A Minibinder Against an Actinomycete SRPBCC Protein

One glutamate stood out in this site: a charged residue in a small helical stretch, flanked by loops and lying near a surface of strands. It belonged to our target, an SRPBCC domain-containing protein from Actinomycetes. The structures and binding outcomes here were all predictions, with no measured affinities behind them.

The target had this sequence: MPARTADDIVREIDIDASPETVFEFFVDAEKLTRWLAVEATLDPHPGGACIQVHEGPDRGQGPYHMHGTFVEVDPPTRVVFTWGFTNEEIGVPPGSSVVEVTLLPVGSGTRVRLVHRDLPADAVDGHSRGWTTMLDRLTRAVTAAGT

The starting minibinder, 94 residues long, had this one: MSAREDRELRIFLVELELYEGSVRQYAPRARRDFSGMPPGERRRLRAYIAGYARYVRRLLPKAEAALRRHPDDPTLQAYYRFYREVYEILARLA

Backbone model:
């Protein structure tokens, strides 16, 4: 397997929920809108559409239109989709980068490992900060569903 | 036609509609807005346009296959024609 470059974004978090529960927050449009997007149209099969609408980090920014495709959908442990925006100012063309999510069982919970690769260098720092924020939202959204 | 094929077609049509809105705004601006741009910014924009063109190119076979299955669908006819023409514009700008 080819090694990831030094510019890859890598994040790991632990969530107190099963891999099956966490997986649904990446492939179910309603659940995805609880943490990552304000709207989503998802066809979670290899080659299927992965379309999301995002708000910007500050009020009044956006909407940003994320357009990609699913590459792998292997419940409950792995989902891979391509990523990019039709908004030129973000500088990441639709489908031009790859988000890989692996869900590892850890006790009764899940370790989420997220890798975002093939981003243009200018986009890495902004996306890295964004993923830190979004993964915190994922943890809260998943935990709230379990209560 | 199966229920799965109908679902896949509906999702594909949503995908095409979202790209159409974005591409219609972008292509005329790209032709006019490059003049006077600093070379570093122009280079980054051309790389972005090239990546966008590659993504649109991947959609064309899906649109063509859908149009063959539904040859009298005016929405698919319009989308296929639009994306083919815009792909050629984006590819020239890259």
């Amino acid at each position: 397997m080819p090694a990831r470059t030094a510019d890859d974004i890598v994040r790991e978090i632990d969530i107190d929920a099963s891999p099956e529960t966490v997986f649904e927050f990446f492939v179910d449009a309603e659940k995805l809108t609880r943490w990552l997007a304000v709207e989503a149209t998802l066809d979670p099969h290899p080659g299927g559409a992965c379309i999301q609408v995002h708000e910007g980090p500050d009020r009044g920014q956006g909407p940003y239109h994320m357009h990609g495709t699913f590459v792998e959908v292997d419940p409950p442990t792995r989902v891979v989709f391509t990523w990019g925006f039709t908004n030129e100012e973000i500088g990441v063309p639709p489908g031009s980068s790859v988000v890989e999510v692996t869900l590892l069982p850890v006790g009764s919970g899940t370790r989420v490992r997220l890798v975002h690769r093939d981003l243009p260098a200018d986009a890495v720092d902004g996306h890295s900060r964004g993923w830190t924020t979004m993964l915190d939202r994922l943890t809260r959204a998943v935990t709230a569903a379990g209560t | 036609m199966s229920a799965r094929e109908d679902r896949e077609l509906r999702i594909f049509l949503v995908e095409l509609e979202l790209y159409e809105g974005s591409v219609r705004q972008y292509a005329p601006r790209a032709r006019r807005d490059f003049s006077g741009m600093p070379p570093g910014e122009r280079r980054r924009l051309r790389a972005y346009i090239a990546g966008y063109a590659r993504y649109v190119r991947r959609l064309l076979p899906k649109a063509e296959a859908a149009l063959r299955r539904h040859p009298d669908d005016p929405t698919l006819q319009a989308y296929y024609r639009f994306y083919r023409e815009v792909y050629e514009i984006l590819a020239r700008l890259a």

That glutamate was E88, and the binder's first helix met it with Y26 and R29. Earlier in the same helix, R7, I11, E15, L18 and Y19 lay along the target's strands, covering D43, I51 and H67. From the second helix, Y48, Y52 and Y55 faced the target segment running from F85 to G95. Each mutant was made from the best design so far, which I'll call the working design, and compared with it.

The first mutant, Y26→N, left predicted affinity about where it was. The binder's tyrosine had rested against target E88 and hydrogen-bonded to it. The shorter asparagine bonded to the backbone of target T86 instead, while binder L45 came into contact with E88. The new contacts may have made up for the old ones. The starting sequence remained the working design.

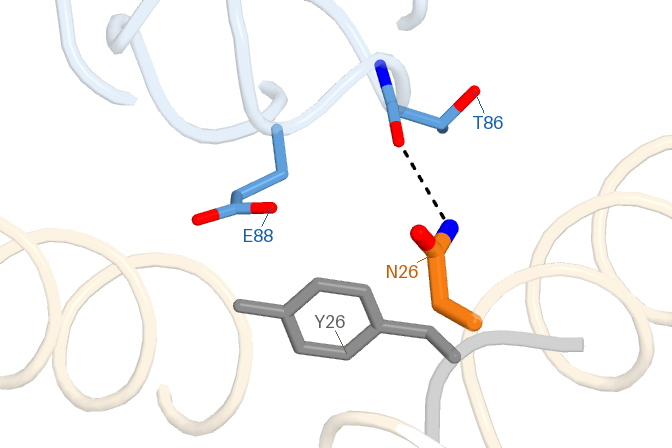
Y26→N is shown near target T86 and E88, with the old side chain in gray, the new one in orange and target residues in blue. Here and below, any dashes link polar atoms that lie close in one sampled model; the text follows the consensus of the predictions, so the two can differ.

With E8→R + S22→E + A47→R, predicted affinity rose. On the first helix, E8 had placed a negative charge close to target D43; arginine turned that mismatch into a salt bridge and also touched target H45. Glutamate at binder position 22 stayed against target T86, though without the serine's hydrogen bond. On the second helix, A47 had only grazed target P93, whereas arginine lay against P93 and P120, hydrogen-bonded to the G91 backbone and paired with D122. Better charge matching was a plausible explanation, but no single mutation could take the credit. All three entered the working design.

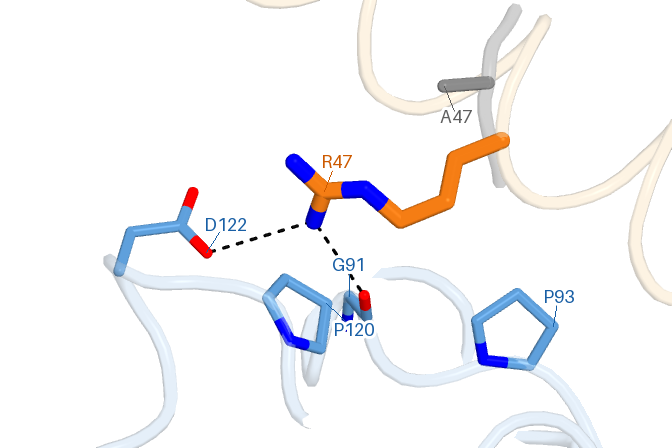
A47→R is shown with target G91, P93, P120 and D122.

E15→S, in the first helix, was predicted to destabilize the complex severely. The glutamate had lain across A49 and I51 on the target's strands, and with serine the binder could no longer be placed reliably. A glutamate has a short hydrocarbon stem beneath its charge, and serine probably lacked the reach to cover those nonpolar residues. The mutation was dropped.

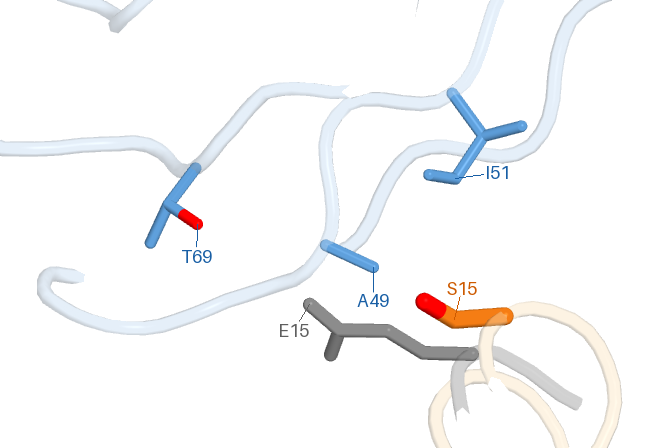
E15→S is shown with target A49, I51 and T69.

Predicted affinity fell sharply for L18→N, one helical turn further along. The leucine had sat against target I51 and H67, and the asparagine mutant had no dependable bound arrangement from which to read new contacts. A polar amide presumably made a poor substitute for a hydrocarbon beside isoleucine. The working design kept its leucine.

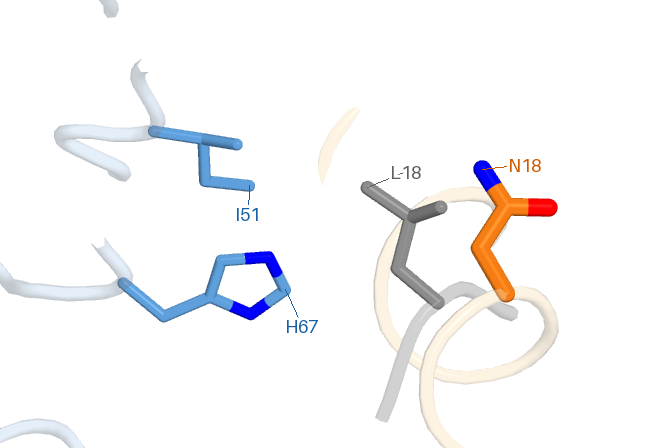
L18→N is overlaid on the earlier design's pose, beside target I51 and H67.

The mutant E15→I lowered predicted affinity. Isoleucine made no lasting contact with the target, giving up the glutamate's hold on A49 and I51, and the binder shifted. Binder R8 lost target D43 and H45, although the second helix picked up contacts with T86 and E88. Being hydrophobic was evidently not enough here, and a side chain that branches close to the backbone may have had an unsuitable shape. Glutamate stayed.

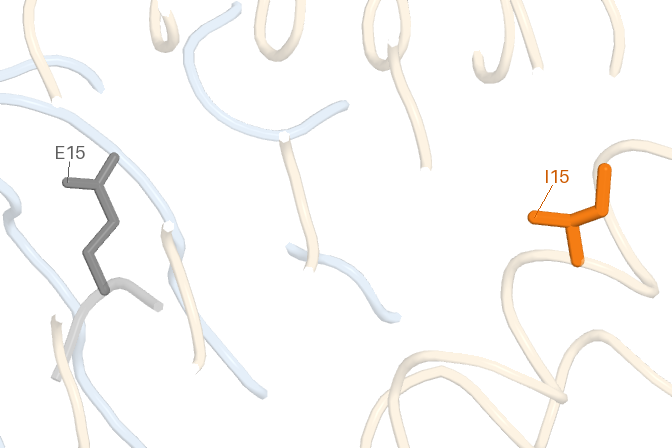
E15→I is shown with the old binder overlaid on the new pose and no target residue near enough to draw.

R58→Q, in the second helix, was predicted to stabilize the complex. The mutation removed a positive charge, but neither side chain touched the target consistently, so the contacts did not explain the gain. Q58 became part of the working design.

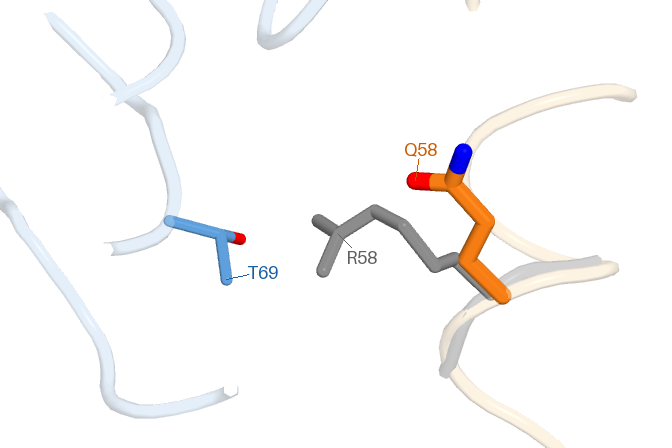
R58→Q is shown near target T69.

With L18→R, predicted affinity fell. The arginine abandoned the leucine's place on target I51 and H67 and formed a salt bridge with target E39. Its neighbours changed partners too: binder F12 met A49 and I51, and L16 met H67, while I11 lost D43 and E15 lost A49. The new charge pair apparently could not repay the disturbed packing. Together with the asparagine result, this suggested a preference for a nonpolar residue at position 18, and leucine was retained.

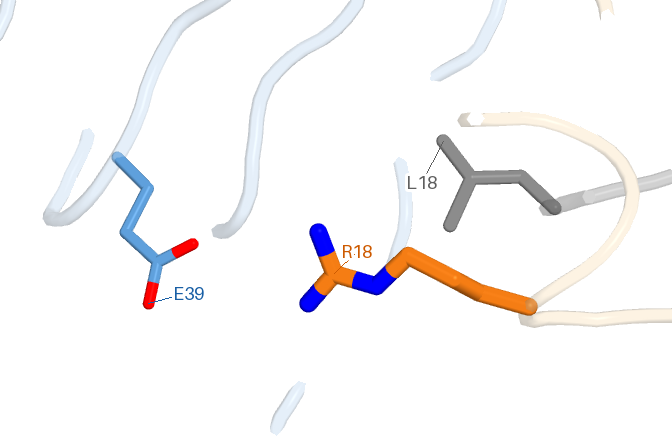
L18→R is shown with target E39, the old binder overlaid on the new pose.

The combination E22→N + R47→K + K62→R made little difference to predicted affinity. Binder N22 still touched target T86. K47 kept target P93 but lost the arginine's links to G91, P120 and D122. R62 preserved the lysine's hydrogen bond to the backbone of target G47 and added packing there, and binder Y55 reached target T69. Losses and gains may have cancelled, or each may have mattered little. None of these mutations was carried forward.

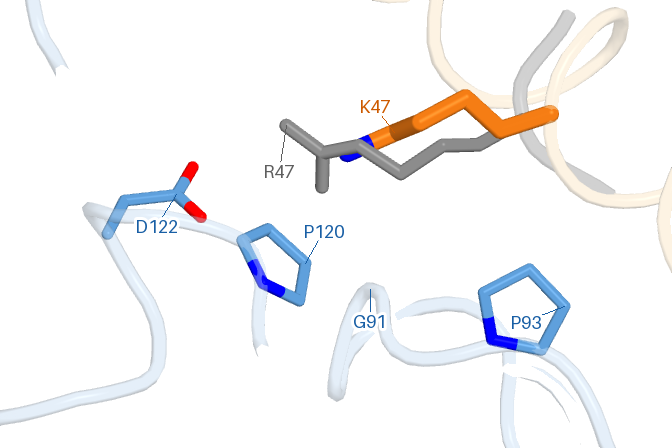
R47→K is shown with target G91, P93, P120 and D122.

H70→F, in a binder loop, raised predicted affinity. Neither histidine nor phenylalanine made a persistent contact with the target. An effect on the binder's own fold was conceivable, but the interface offered no explanation. The working design took up F70.

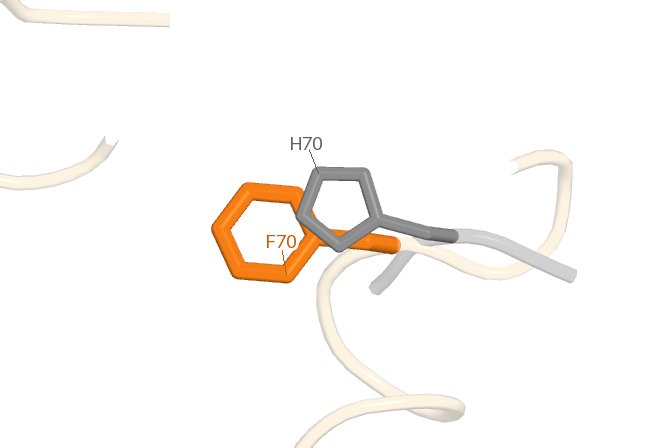
H70→F is shown with no target residue close enough to appear.

For Y48→W, the prediction was a large fall in affinity. This second-helix tyrosine had nestled among target E88, G91, V92, P93 and P94 while hydrogen-bonding to the backbone of F85 and T86. Tryptophan touched T86, E88, G91 and P93, but lost those hydrogen bonds along with V92 and P94. The loop seemed to suit a ring of tyrosine's size, tipped with a hydroxyl that the bulkier indole could not supply. Tyrosine was kept.

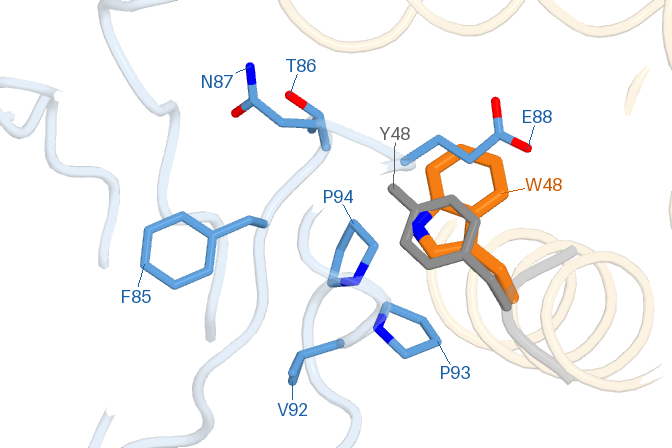
Y48→W is shown among target F85, T86, N87, E88, V92, P93 and P94.

Y19→L, back on the first helix, was predicted to stabilize the complex. The tyrosine had hydrogen-bonded to target H67 and touched both H67 and T86; leucine kept only the packing against H67. Around it, binder E22 gained a hydrogen bond and packing with target H65, and binder Y55 settled against H67 while losing its hydrogen bond to the G68 backbone. The smaller side chain may have let its neighbours fit more closely around the histidines. L19 joined the working design.

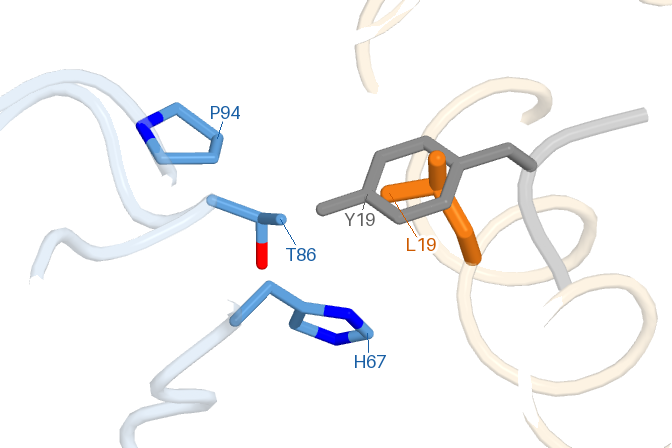
Y19→L is shown with target H67, T86 and P94.

Predicted affinity held roughly steady with I11→L. Both isomers rested on target D43 from the first helix. Nearby, binder R8 lost its packing and salt bridge with D43, and binder V14 lost target T41, which suggested that these contacts were dispensable in this setting. Isoleucine remained in place.

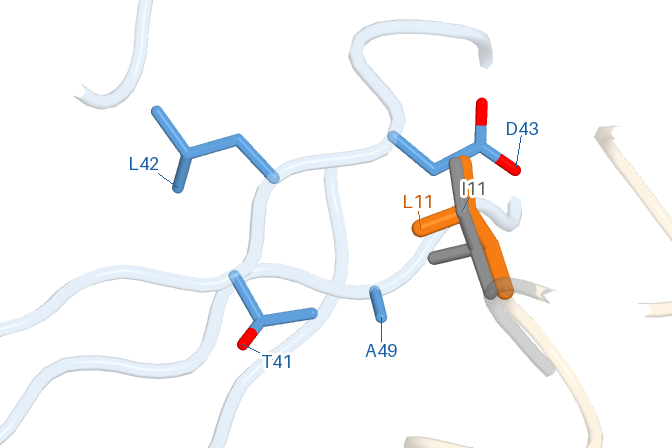
I11→L is shown with target T41, L42, D43 and A49.

The mutation E15→Q left predicted affinity essentially unchanged. Glutamine covered target A49 and I51 as glutamate had, although binder Y55 lost contact with target G68. Set beside serine and isoleucine, this implied that length and shape mattered more at position 15 than negative charge. The working design continued with glutamate.

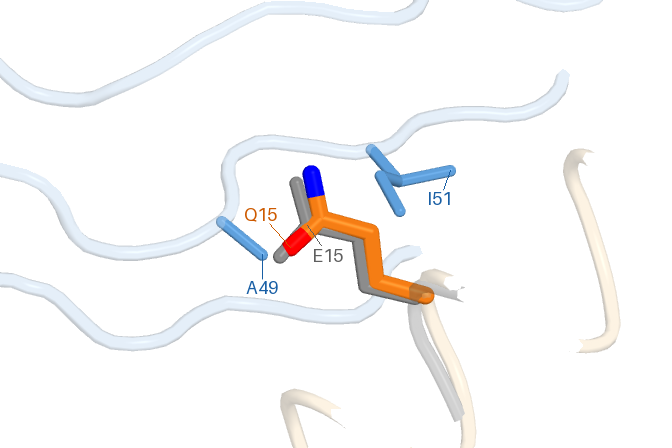
E15→Q is shown with target A49 and I51.

E22→K, a charge reversal on the first helix, was predicted to destabilize the complex. The glutamate had by now been hydrogen-bonding to target H65 and T86, whereas lysine merely leaned on T86. Binder Y48 also lost its bond to the T86 backbone, and binder R32 its salt bridge with target E88, despite new contacts made by I11, R44 and R47. Lysine cannot accept hydrogen bonds as serine, asparagine and glutamate can, which may have contributed. It was not adopted.

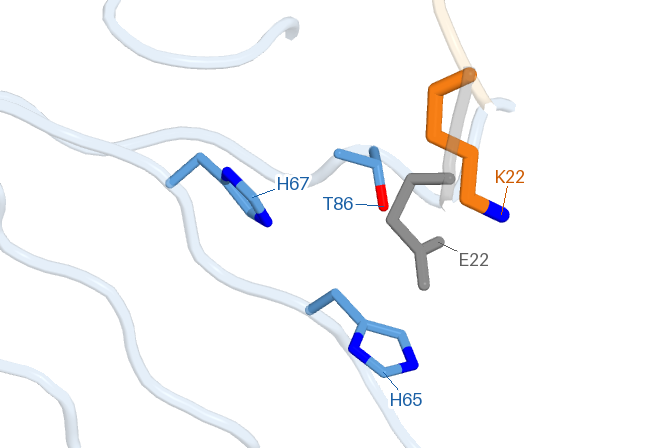
E22→K is shown with target H65, H67 and T86.

With A30→W, predicted affinity scarcely moved. The alanine, late in the first helix, had made no regular contact with the target, and even tryptophan only brushed E88. Binder Y26 switched its hydrogen bond from target E88 to E89 and touched N87, while binder E22 lost its bond to target H65. The extra bulk seemed to reshuffle contacts without adding much, and alanine stayed.

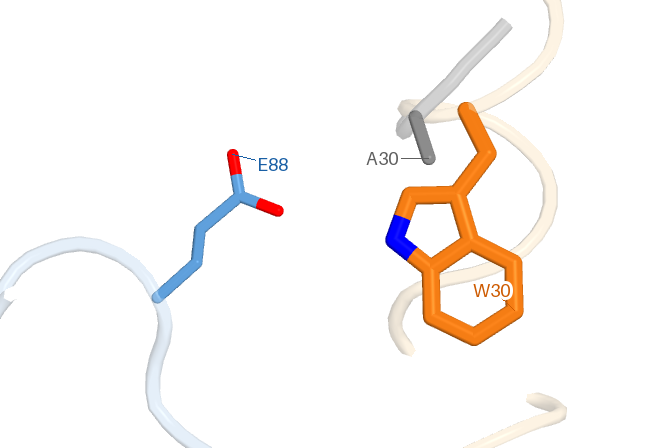
A30→W is shown beside target E88.

The best design overall was therefore the one that emerged with Y19→L, carrying E8→R + Y19→L + S22→E + A47→R + R58→Q + H70→F. Its predicted affinity was far above that of the start, and its interface was modelled with confidence.

Its sequence was: MSAREDRRLRIFLVELELLEGEVRQYAPRARRDFSGMPPGERRRLRRYIAGYARYVRQLLPKAEAALRRFPDDPTLQAYYRFYREVYEILARLA

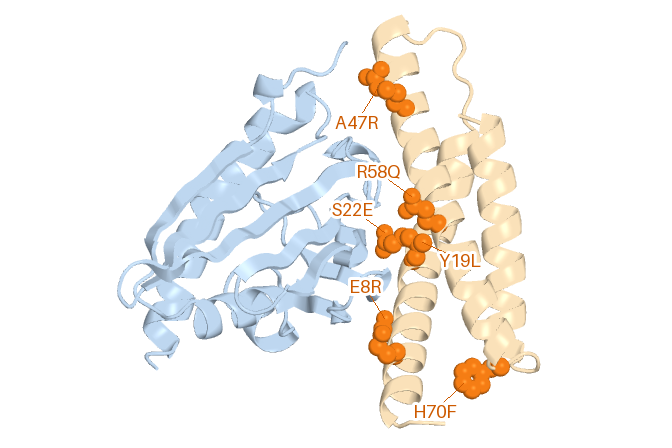
The whole final complex is shown with the target in pale blue, the binder in pale orange and the side chains that differ from the start as orange spheres.

So what did this target want from a binder? Against its strands, the predictions favored a long side chain without early branching at binder position 15, glutamate or glutamine, over A49 and I51, with leucines at 18 and 19 against I51 and H67. Against its loops, they favored tyrosine at 48, bonded to the backbone of F85 and T86. Binder Y52 and Y55 packed alongside on target P94, though neither was varied.

Around that core, the predictions favored a hydrogen-bond acceptor such as glutamate at 22, facing target H65 and T86. Arginines at 8 and 47, near target D43 and D122, were favored only as part of a group, and each could lose its salt bridge in a mutant with little predicted change. Binder Y26, R29 and R32 surrounded target E88, where the substitutions at 26 and 30 were tolerated, and Q58 and F70 were preferred without any steady target contact. The changes to avoid, by these predictions, were a short or early-branched residue at 15, a polar or charged one at 18, lysine at 22 and tryptophan at 48.